The target is the toxin component of a Fic family toxin-antitoxin system from Streptomyces, possibly a single domain of it.

Target sequence: MDLHIDVPWILQVAEVAGAADPAPDDYGIPVAAVACHRAELLETPVYEGPYARAAALVHILGRCRWLERSNMAVAAATGVMYLEASGIPVKPTREDAVALRDMLRDPACTTARLATLLQTWPRST

Starting minibinder: MEFFLRLLGFGFSGRSEKEERRAFVRVMETVFDLAILFAELEGDEEEAREWKELYRLFKEFAEHFGDESGEEFLEYFRERWRILFR

Co-folded model of the target and the binder:
Amino acid sequence: MDLHIDVPWILQVAEVAGAADPAPDDYGIPVAAVACHRAELLETPVYEGPYARAAALVHILGRCRWLERSNMAVAAATGVMYLEASGIPVKPTREDAVALRDMLRDPACTTARLATLLQTWPRST
Amino acid sequence: MEFFLRLLGFGFSGRSEKEERRAFVRVMETVFDLAILFAELEGDEEEAREWKELYRLFKEFAEHFGDESGEEFLEYFRERWRILFR
């Protein structure tokens, strides 16, 4: 099932995962993230599957500063909550979080590489 | 703050209410772990401490959230949350 979220959903994630309820500096960024993960080209989804759609959200929210603080944590939490809402239980480790941060800071970061990274998050134990 | 409590009441959809509550608790614990981790990676010890305190309060809430008194516990959790963030 294709899960599409909206701007209020992202703002709720920011309220939960942001330190001291950070104020948005640029509401255009979550609008762009919503549009991105829903994107279609010639009536075909650009991002197919929950990992690609999560990566589309995380890519924008983690690389475009839009909160006065906690942008990275909110981006990571968005990925977690999106995958969980898509029926994929995840349990990222400290290494996974560091890898995410490093990838988001890398100028060569792409949604495809982020999607591959997110595919390592579903772990048992 | 009351917006956190709204999130608790309108979380993820699923088949049974009990399964939804457990999933919500699991997801929030993961979010707290990430929030603490990123605060530590940035060297913000005060933020990390504040997240750990909130996480502990959330764990107390979670022990009651899975019970039949879930609605009653929301009131308990709101009061504890106000104390922590005042």

None of these binders has been made or tested; all structures and binding effects are predictions.

## Round 1

The T30S/E40Q/L41A variant is predicted to bind less strongly than the starting design, which remains the template for further swaps. In binder helix 2, Ser30 keeps the target's Val80 but loses Pro92, Gln40 gives up the salt bridge to Arg94, and Ala41 falls short of Val98. Reduced nonpolar contact may explain the decline.

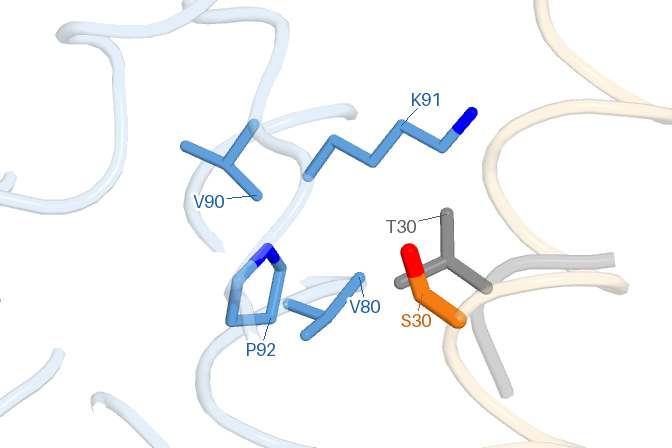
T30S near target Val80 and Pro92, with the old side chain gray, the new one orange and target residues blue. Only one of the repeated predictions is pictured each time, with dashes for its possible hydrogen bonds; the text counts only contacts that most of the models share.

## Round 2

After F4W, L7I and V27Y, predicted affinity is lower, so the template stays. In binder helix 1, Trp4 still meets the target's Val16, but Ile7 does not. In helix 2, Tyr27 trades target Glu84 for Val80, while binder Val31 loses target Ala77, possibly because the large ring holds the helix away.

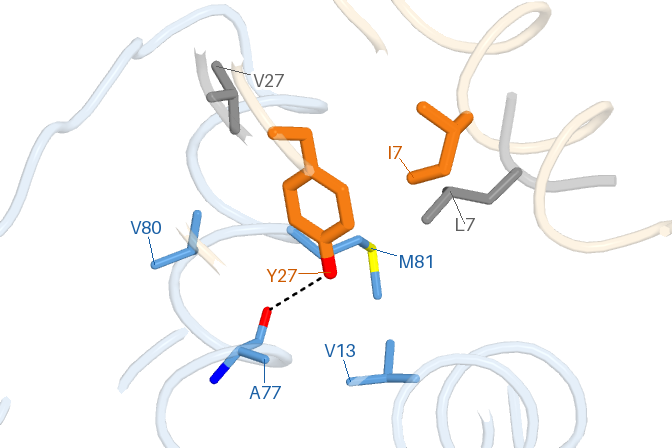
L7I and V27Y near target Val13, Val80 and Met81, with the old binder overlaid on the new pose.

## Round 3

In simulations, the F3E/R26D/L37A variant is predicted to bind about as favorably as the template, which is kept. Binder Glu3, in helix 1, leaves the target's Glu15, and Ala37, in helix 2, only grazes Arg94 and Ala97. Asp26 loses the salt bridge to target Glu84, but binder loop residue Arg15 takes it over, perhaps compensating.

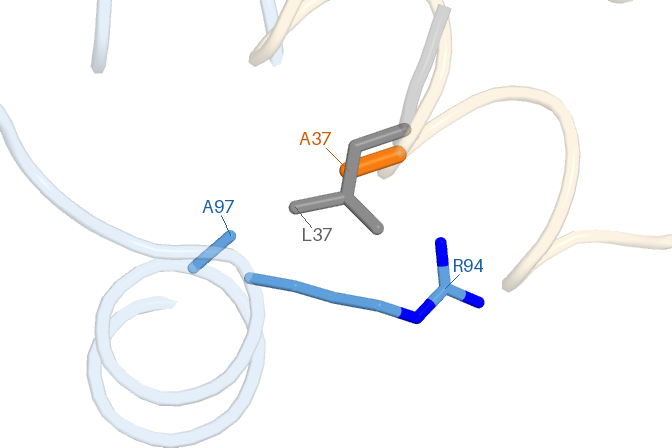
L37A beside target Arg94 and Ala97.

## Round 4

With F3Y, R26Q and L41R, the predicted binding outlook is negative, and the template stands. Binder Tyr3 moves from the target's Glu15 to Gln12, and both Gln26 and Glu40 are left without their positions' salt bridges. Arg41 exchanges nonpolar contact with target Val98 for a place beside Arg101, where the positive charges may repel.

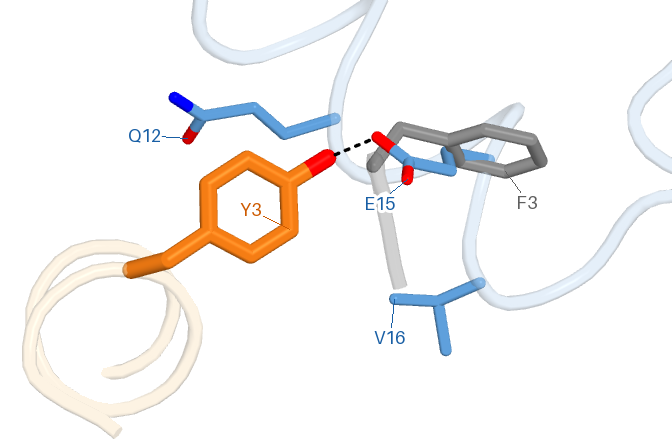
F3Y near target Gln12, Glu15 and Val16, with the old binder overlaid on the new pose.

## Round 5

The modelled interaction is essentially unaffected by G14I, L37I and W51N, which are not adopted. Binder loop position 14 stays off the target, and Ile37 retains target Arg94. In helix 3, Asn51 gives up the tryptophan's coverage of target Ala17, Gly18 and Ala19. The pose shifts, and a new hydrogen bond from binder Glu47 to target Ser70 may offset that loss.

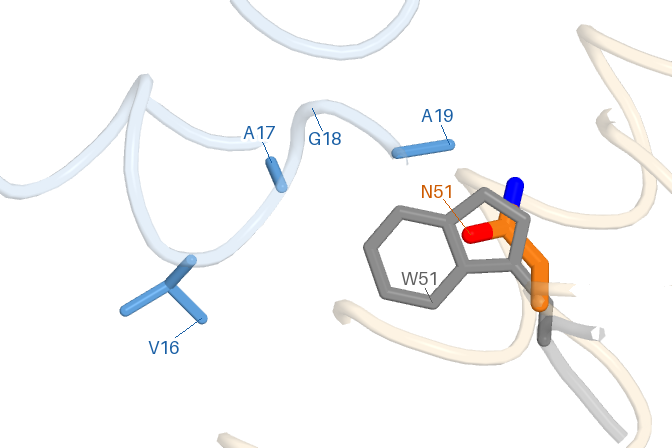
W51N beside target Ala17, Gly18 and Ala19.

## Round 6

The binder receives F4I, F12K and V27R. The predicted outcome is a decline, leaving the template in place. Ile4 loses the target's Val16, and loop residue Lys12 loses Ala85. Arg27 only brushes target Met81 and Glu84, and as with Tyr27, binder Val31 loses target Ala77, suggesting that long side chains fit poorly at 27.

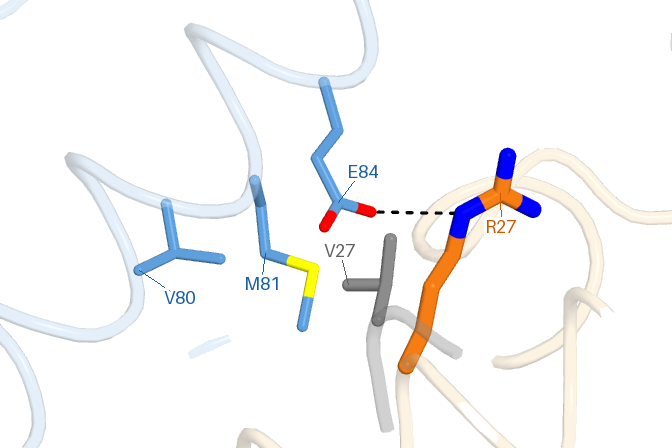
V27R near target Val80, Met81 and Glu84.

## Round 7

The F12G/E47M/W51Y variant is expected to bind about as strongly as the template and is set aside. Binder Gly12 loses the target's Ala85, and Met47 moves from Ala19 to Arg69. Tyr51 keeps a ring against target Ala17 and Ala19 and hydrogen-bonds to their backbone and to Ser70. These gains may balance the losses, which include binder Glu40's salt bridge.

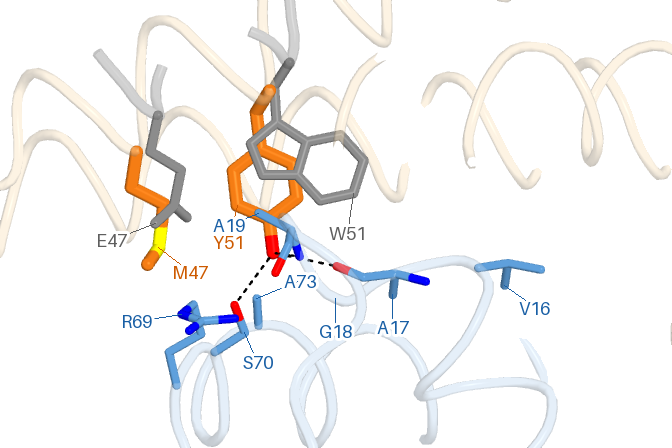
W51Y and E47M near target Ala17, Ala19, Arg69 and Ser70.

## Round 8

After F4V, L7T and L41W, computed affinity is lower, so the template is unchanged. Binder Val4 holds the target's Val16 and adds Met81, while Thr7 turns from Val16 to Trp9. Bulky Trp41 rests against target Arg101 instead of Val98. Binder Val31, Leu34 and Phe38 all lose contacts, suggesting that helix 2 sits less snugly.

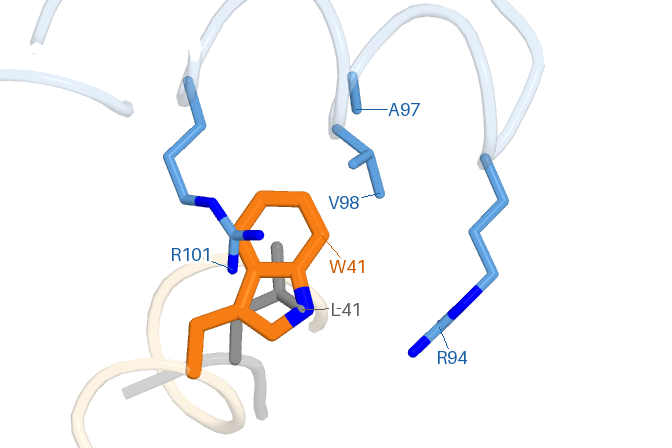
L41W near target Val98 and Arg101.

## Round 9

In simulations, the R26Q/A35R/L37P variant is predicted to bind far less favorably than the template and is dropped. Binder Gln26 loses the bridge to target Glu84, although Arg35, previously a noncontacting alanine, hydrogen-bonds to Ser70 and the Ala17 backbone. Pro37 keeps target Arg94 but loses Ala97. Since alanine and isoleucine are tolerated at 37, proline's disruption of helix 2 is a plausible cause.

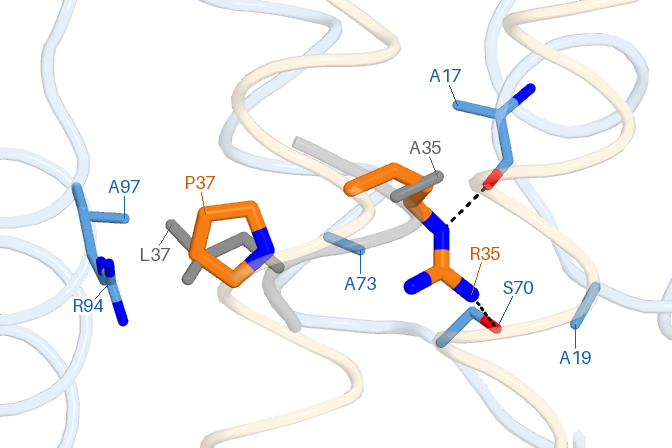
A35R and L37P near target Ala17, Ser70, Arg94 and Ala97.

## Round 10

With F3R, F38Y and L54I, the predicted binding outlook is positive, and this variant becomes the template. In binder helix 2, Tyr38 preserves the phenylalanine's contacts with target Met72, Ala73, Ala76 and Ala97 and adds a hydrogen bond to the Ala97 backbone. That hydroxyl may help, though it is not tested alone. Binder Arg3 leaves target Glu15, and position 54, in helix 3, stays off the target.

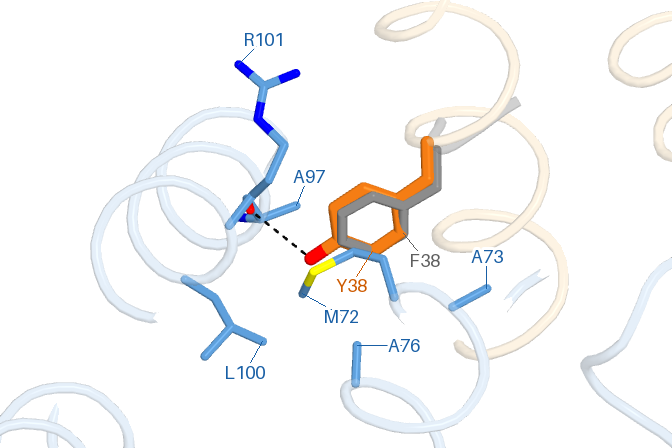
F38Y among target Met72, Ala73, Ala76 and Ala97.

## Round 11

The modelled interaction suffers badly with Y38S, L41F and W51F, so the round 10 template stays. Binder Ser38 hydrogen-bonds to the target's Ala73 backbone but abandons Met72, Ala76 and Ala97. Phe41 spreads onto target Met72, Ala97 and Arg101, while Phe51 loses Ala17. The added contacts at 41 apparently cannot replace a ring at 38.

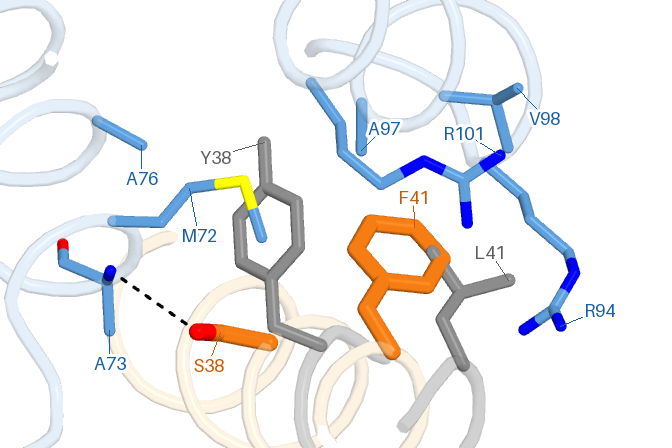
Y38S and L41F near target Met72, Ala73, Ala97 and Val98.

## Round 12

The swaps are F4R, L7F and F85Y. The predicted outcome is little change, and the template is retained. Binder Arg4 loses the target's Val16, Phe7 loses Trp9 and Met81, and Tyr85, in helix 4, keeps Ala20 but not Ala19. Binder Leu8 gains target Gln12, but the contacts do not really explain why these losses cost so little.

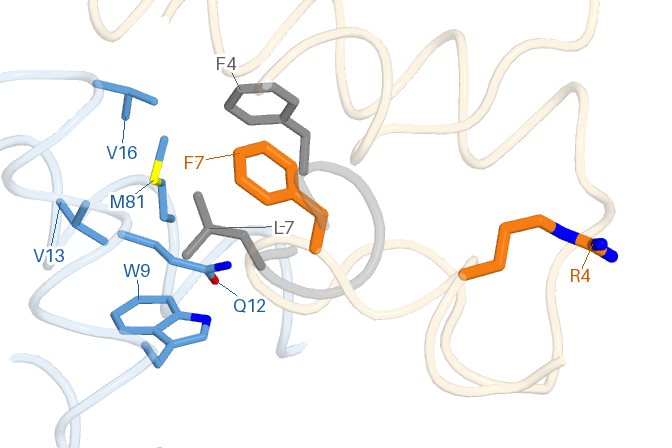
L7F and F4R near target Trp9, Gln12, Val16 and Met81.

## Round 13

The V27A/M28I/W81K variant is predicted to bind more strongly and becomes the template. In binder helix 4, Lys81 replaces the tryptophan's contact with target Val16 with a salt bridge to Asp21 and hydrogen bonds to the Glu15 and Gly18 backbone, partners well suited to an amine. In helix 2, Ala27 keeps target Glu84, and Ile28 moves from Val16 to Met81. Any of these swaps may contribute.

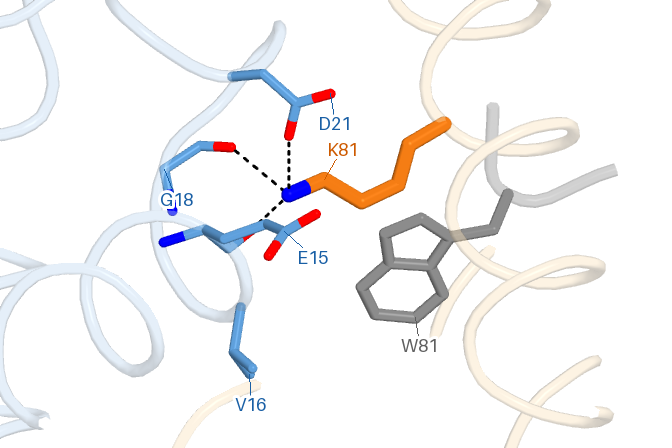
W81K near target Glu15, Gly18 and Asp21.

## Round 14

After T30P, L37G and K81R, predicted affinity is much lower, and the round 13 template stands. Binder Pro30 loses the target's Pro92, and Gly37 hardly reaches Arg94; both residues tend to destabilize helices. Arg81 keeps the hydrogen bond to target Glu15 but loses Gly18 and Asp21. A weakened helix 2 and the missing polar contacts could both matter.

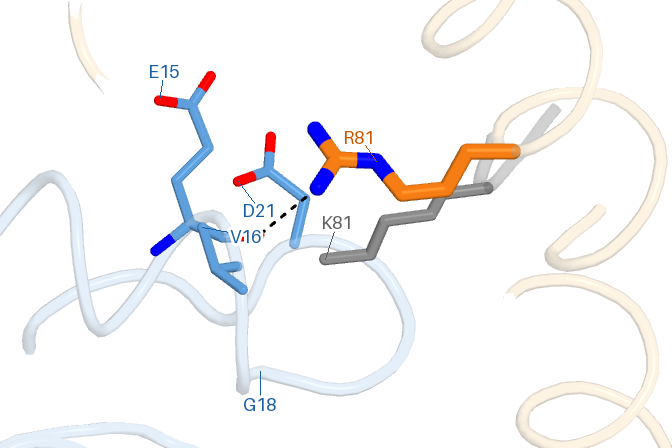
K81R near target Glu15, Gly18 and Asp21.

## Round 15

In simulations, the F4L/G11S/D33E variant is predicted to bind more favorably than the template and replaces it. In binder helix 2, Glu33 forms a salt bridge with target Lys91 that the shorter aspartate did not make. Leu4 settles against target Gln12, which the phenylalanine only grazed. Loop position 11 remains off the target, but neighboring Phe12 gains target Met1 and Asp2. The credit cannot be divided among the swaps.

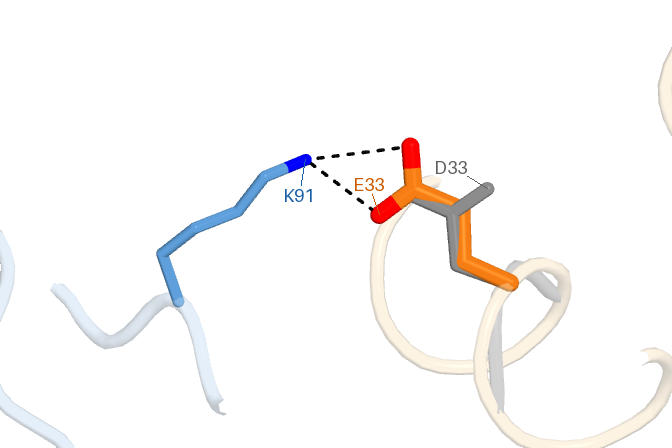
D33E beside target Lys91.

## Round 16

With R26D, E47L and E50I, the predicted binding outlook is neutral, so the round 15 template stays. Binder Asp26 loses the target's Glu84 and Pro89 but also removes a positive charge near Arg123, perhaps an even trade. In helix 3, Leu47 gives up target Ala19 and the Arg69 salt bridge, and position 50 has no steady contact before or after.

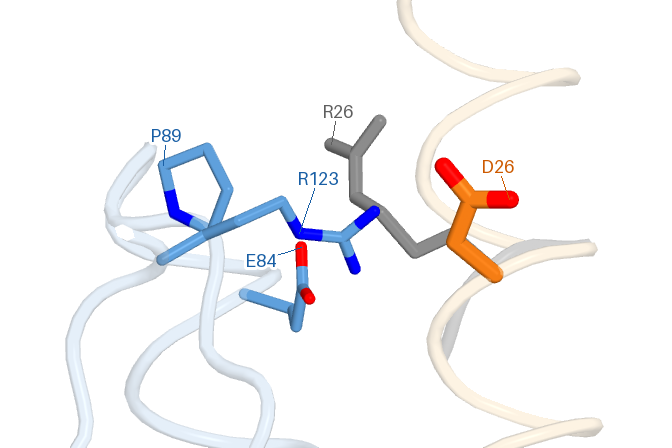
R26D near target Glu84, Pro89 and Arg123.

## Round 17

The modelled interaction suffers with F10M, R26H and F85W, which are discarded. Binder loop residue Met10 keeps the target's Met81 and Ala85 but loses Glu84. His26 hydrogen-bonds to target Glu84 in place of the salt bridge, and Trp85 still covers Ala19 and Ala20. Binder Arg15 also loses its hydrogen bond to the Glu84 backbone, so combined losses around this target residue may be responsible.

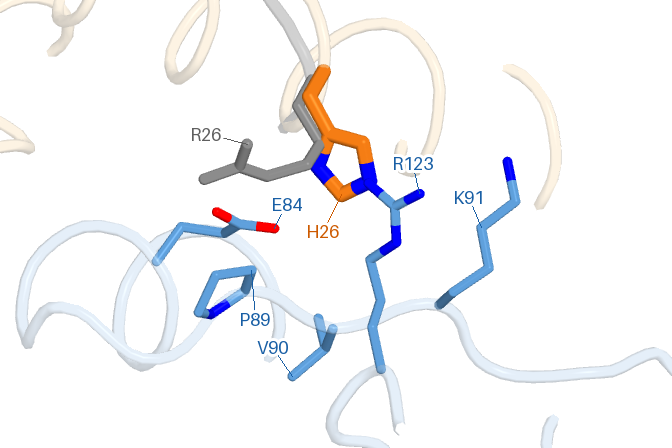
R26H near target Glu84, Pro89 and Arg123.

## Round 18

The binder receives L37V, E47A and F77W. The predicted outcome is a decline, and the template is kept. Val37 loses the target's Ala97, Ala47 loses Ala19 and Arg69, and Trp77, in helix 4, still meets Val16. Similar losses at 37 and 47 are tolerated in earlier rounds, so the cost may lie in binder Phe12 leaving target Met1, Asp2 and Leu3.

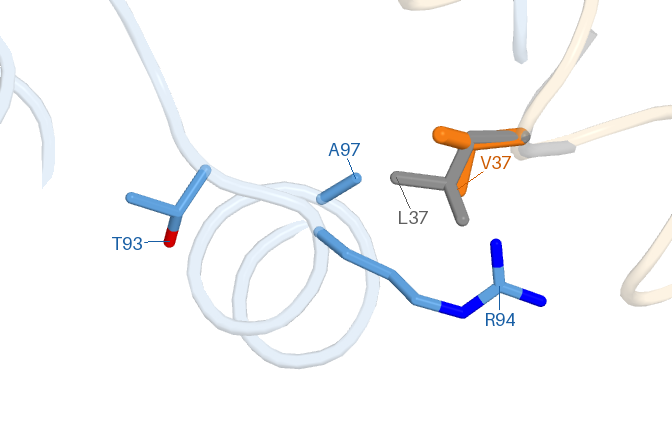
L37V beside target Arg94 and Ala97.

## Round 19

The R26E/L74I/F85L variant is expected to bind less strongly, so the template stays. Binder Glu26 loses the target's Glu84 and Pro89, as Asp26 does without evident cost in round 16. That points to helix 4, where Ile74 loses target Val16 and Leu85 only skims Ala19 and Ala20, though neither swap is isolated.

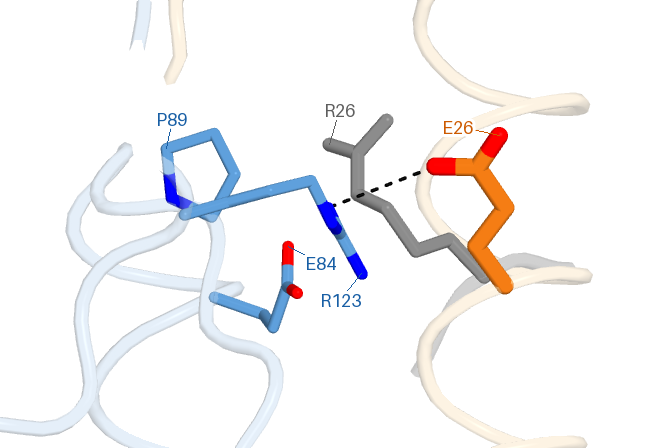
R26E near target Glu84, Pro89 and Arg123.

## What the predictions favor

The best design is the round 15 template, carrying the swaps from rounds 10, 13 and 15. It is predicted to bind far better than the starting design, with a confidently modelled interface.

Final sequence: MERLLRLLGFSFSGRSEKEERRAFVRAIETVFELAILYAELEGDEEEAREWKEIYRLFKEFAEHFGDESGEEFLEYFRERKRILFR

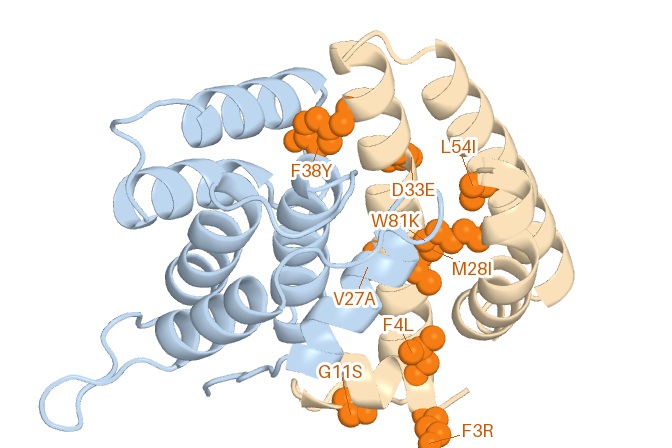
The whole final complex, with the target pale blue, the binder pale orange and side chains that differ from the start as orange spheres.

The predictions favor an intact binder helix 2 against the target's largely nonpolar face. That means an aromatic ring at 38, preferably tyrosine, a small residue at 27, Thr30 and Val31 against target Val80, and leucine at 41 against Val98. Since swaps always come in groups, these preferences are inferred.

Around this core, the models favor binder Lys81 by target Asp21, Glu33 by target Lys91, and Leu4 by target Gln12. They also favor nonpolar cover of target Val16, Ala19 and Ala20 from binder Leu74, Phe77 and Phe85, and of target Met81 from binder Phe10. The salt bridges from binder positions 26, 40 and 47 appear more dispensable.

The predictions argue against proline or glycine in helix 2, bulky residues at 27, a small side chain at 38, and positive charge at 41 beside the target's Arg101.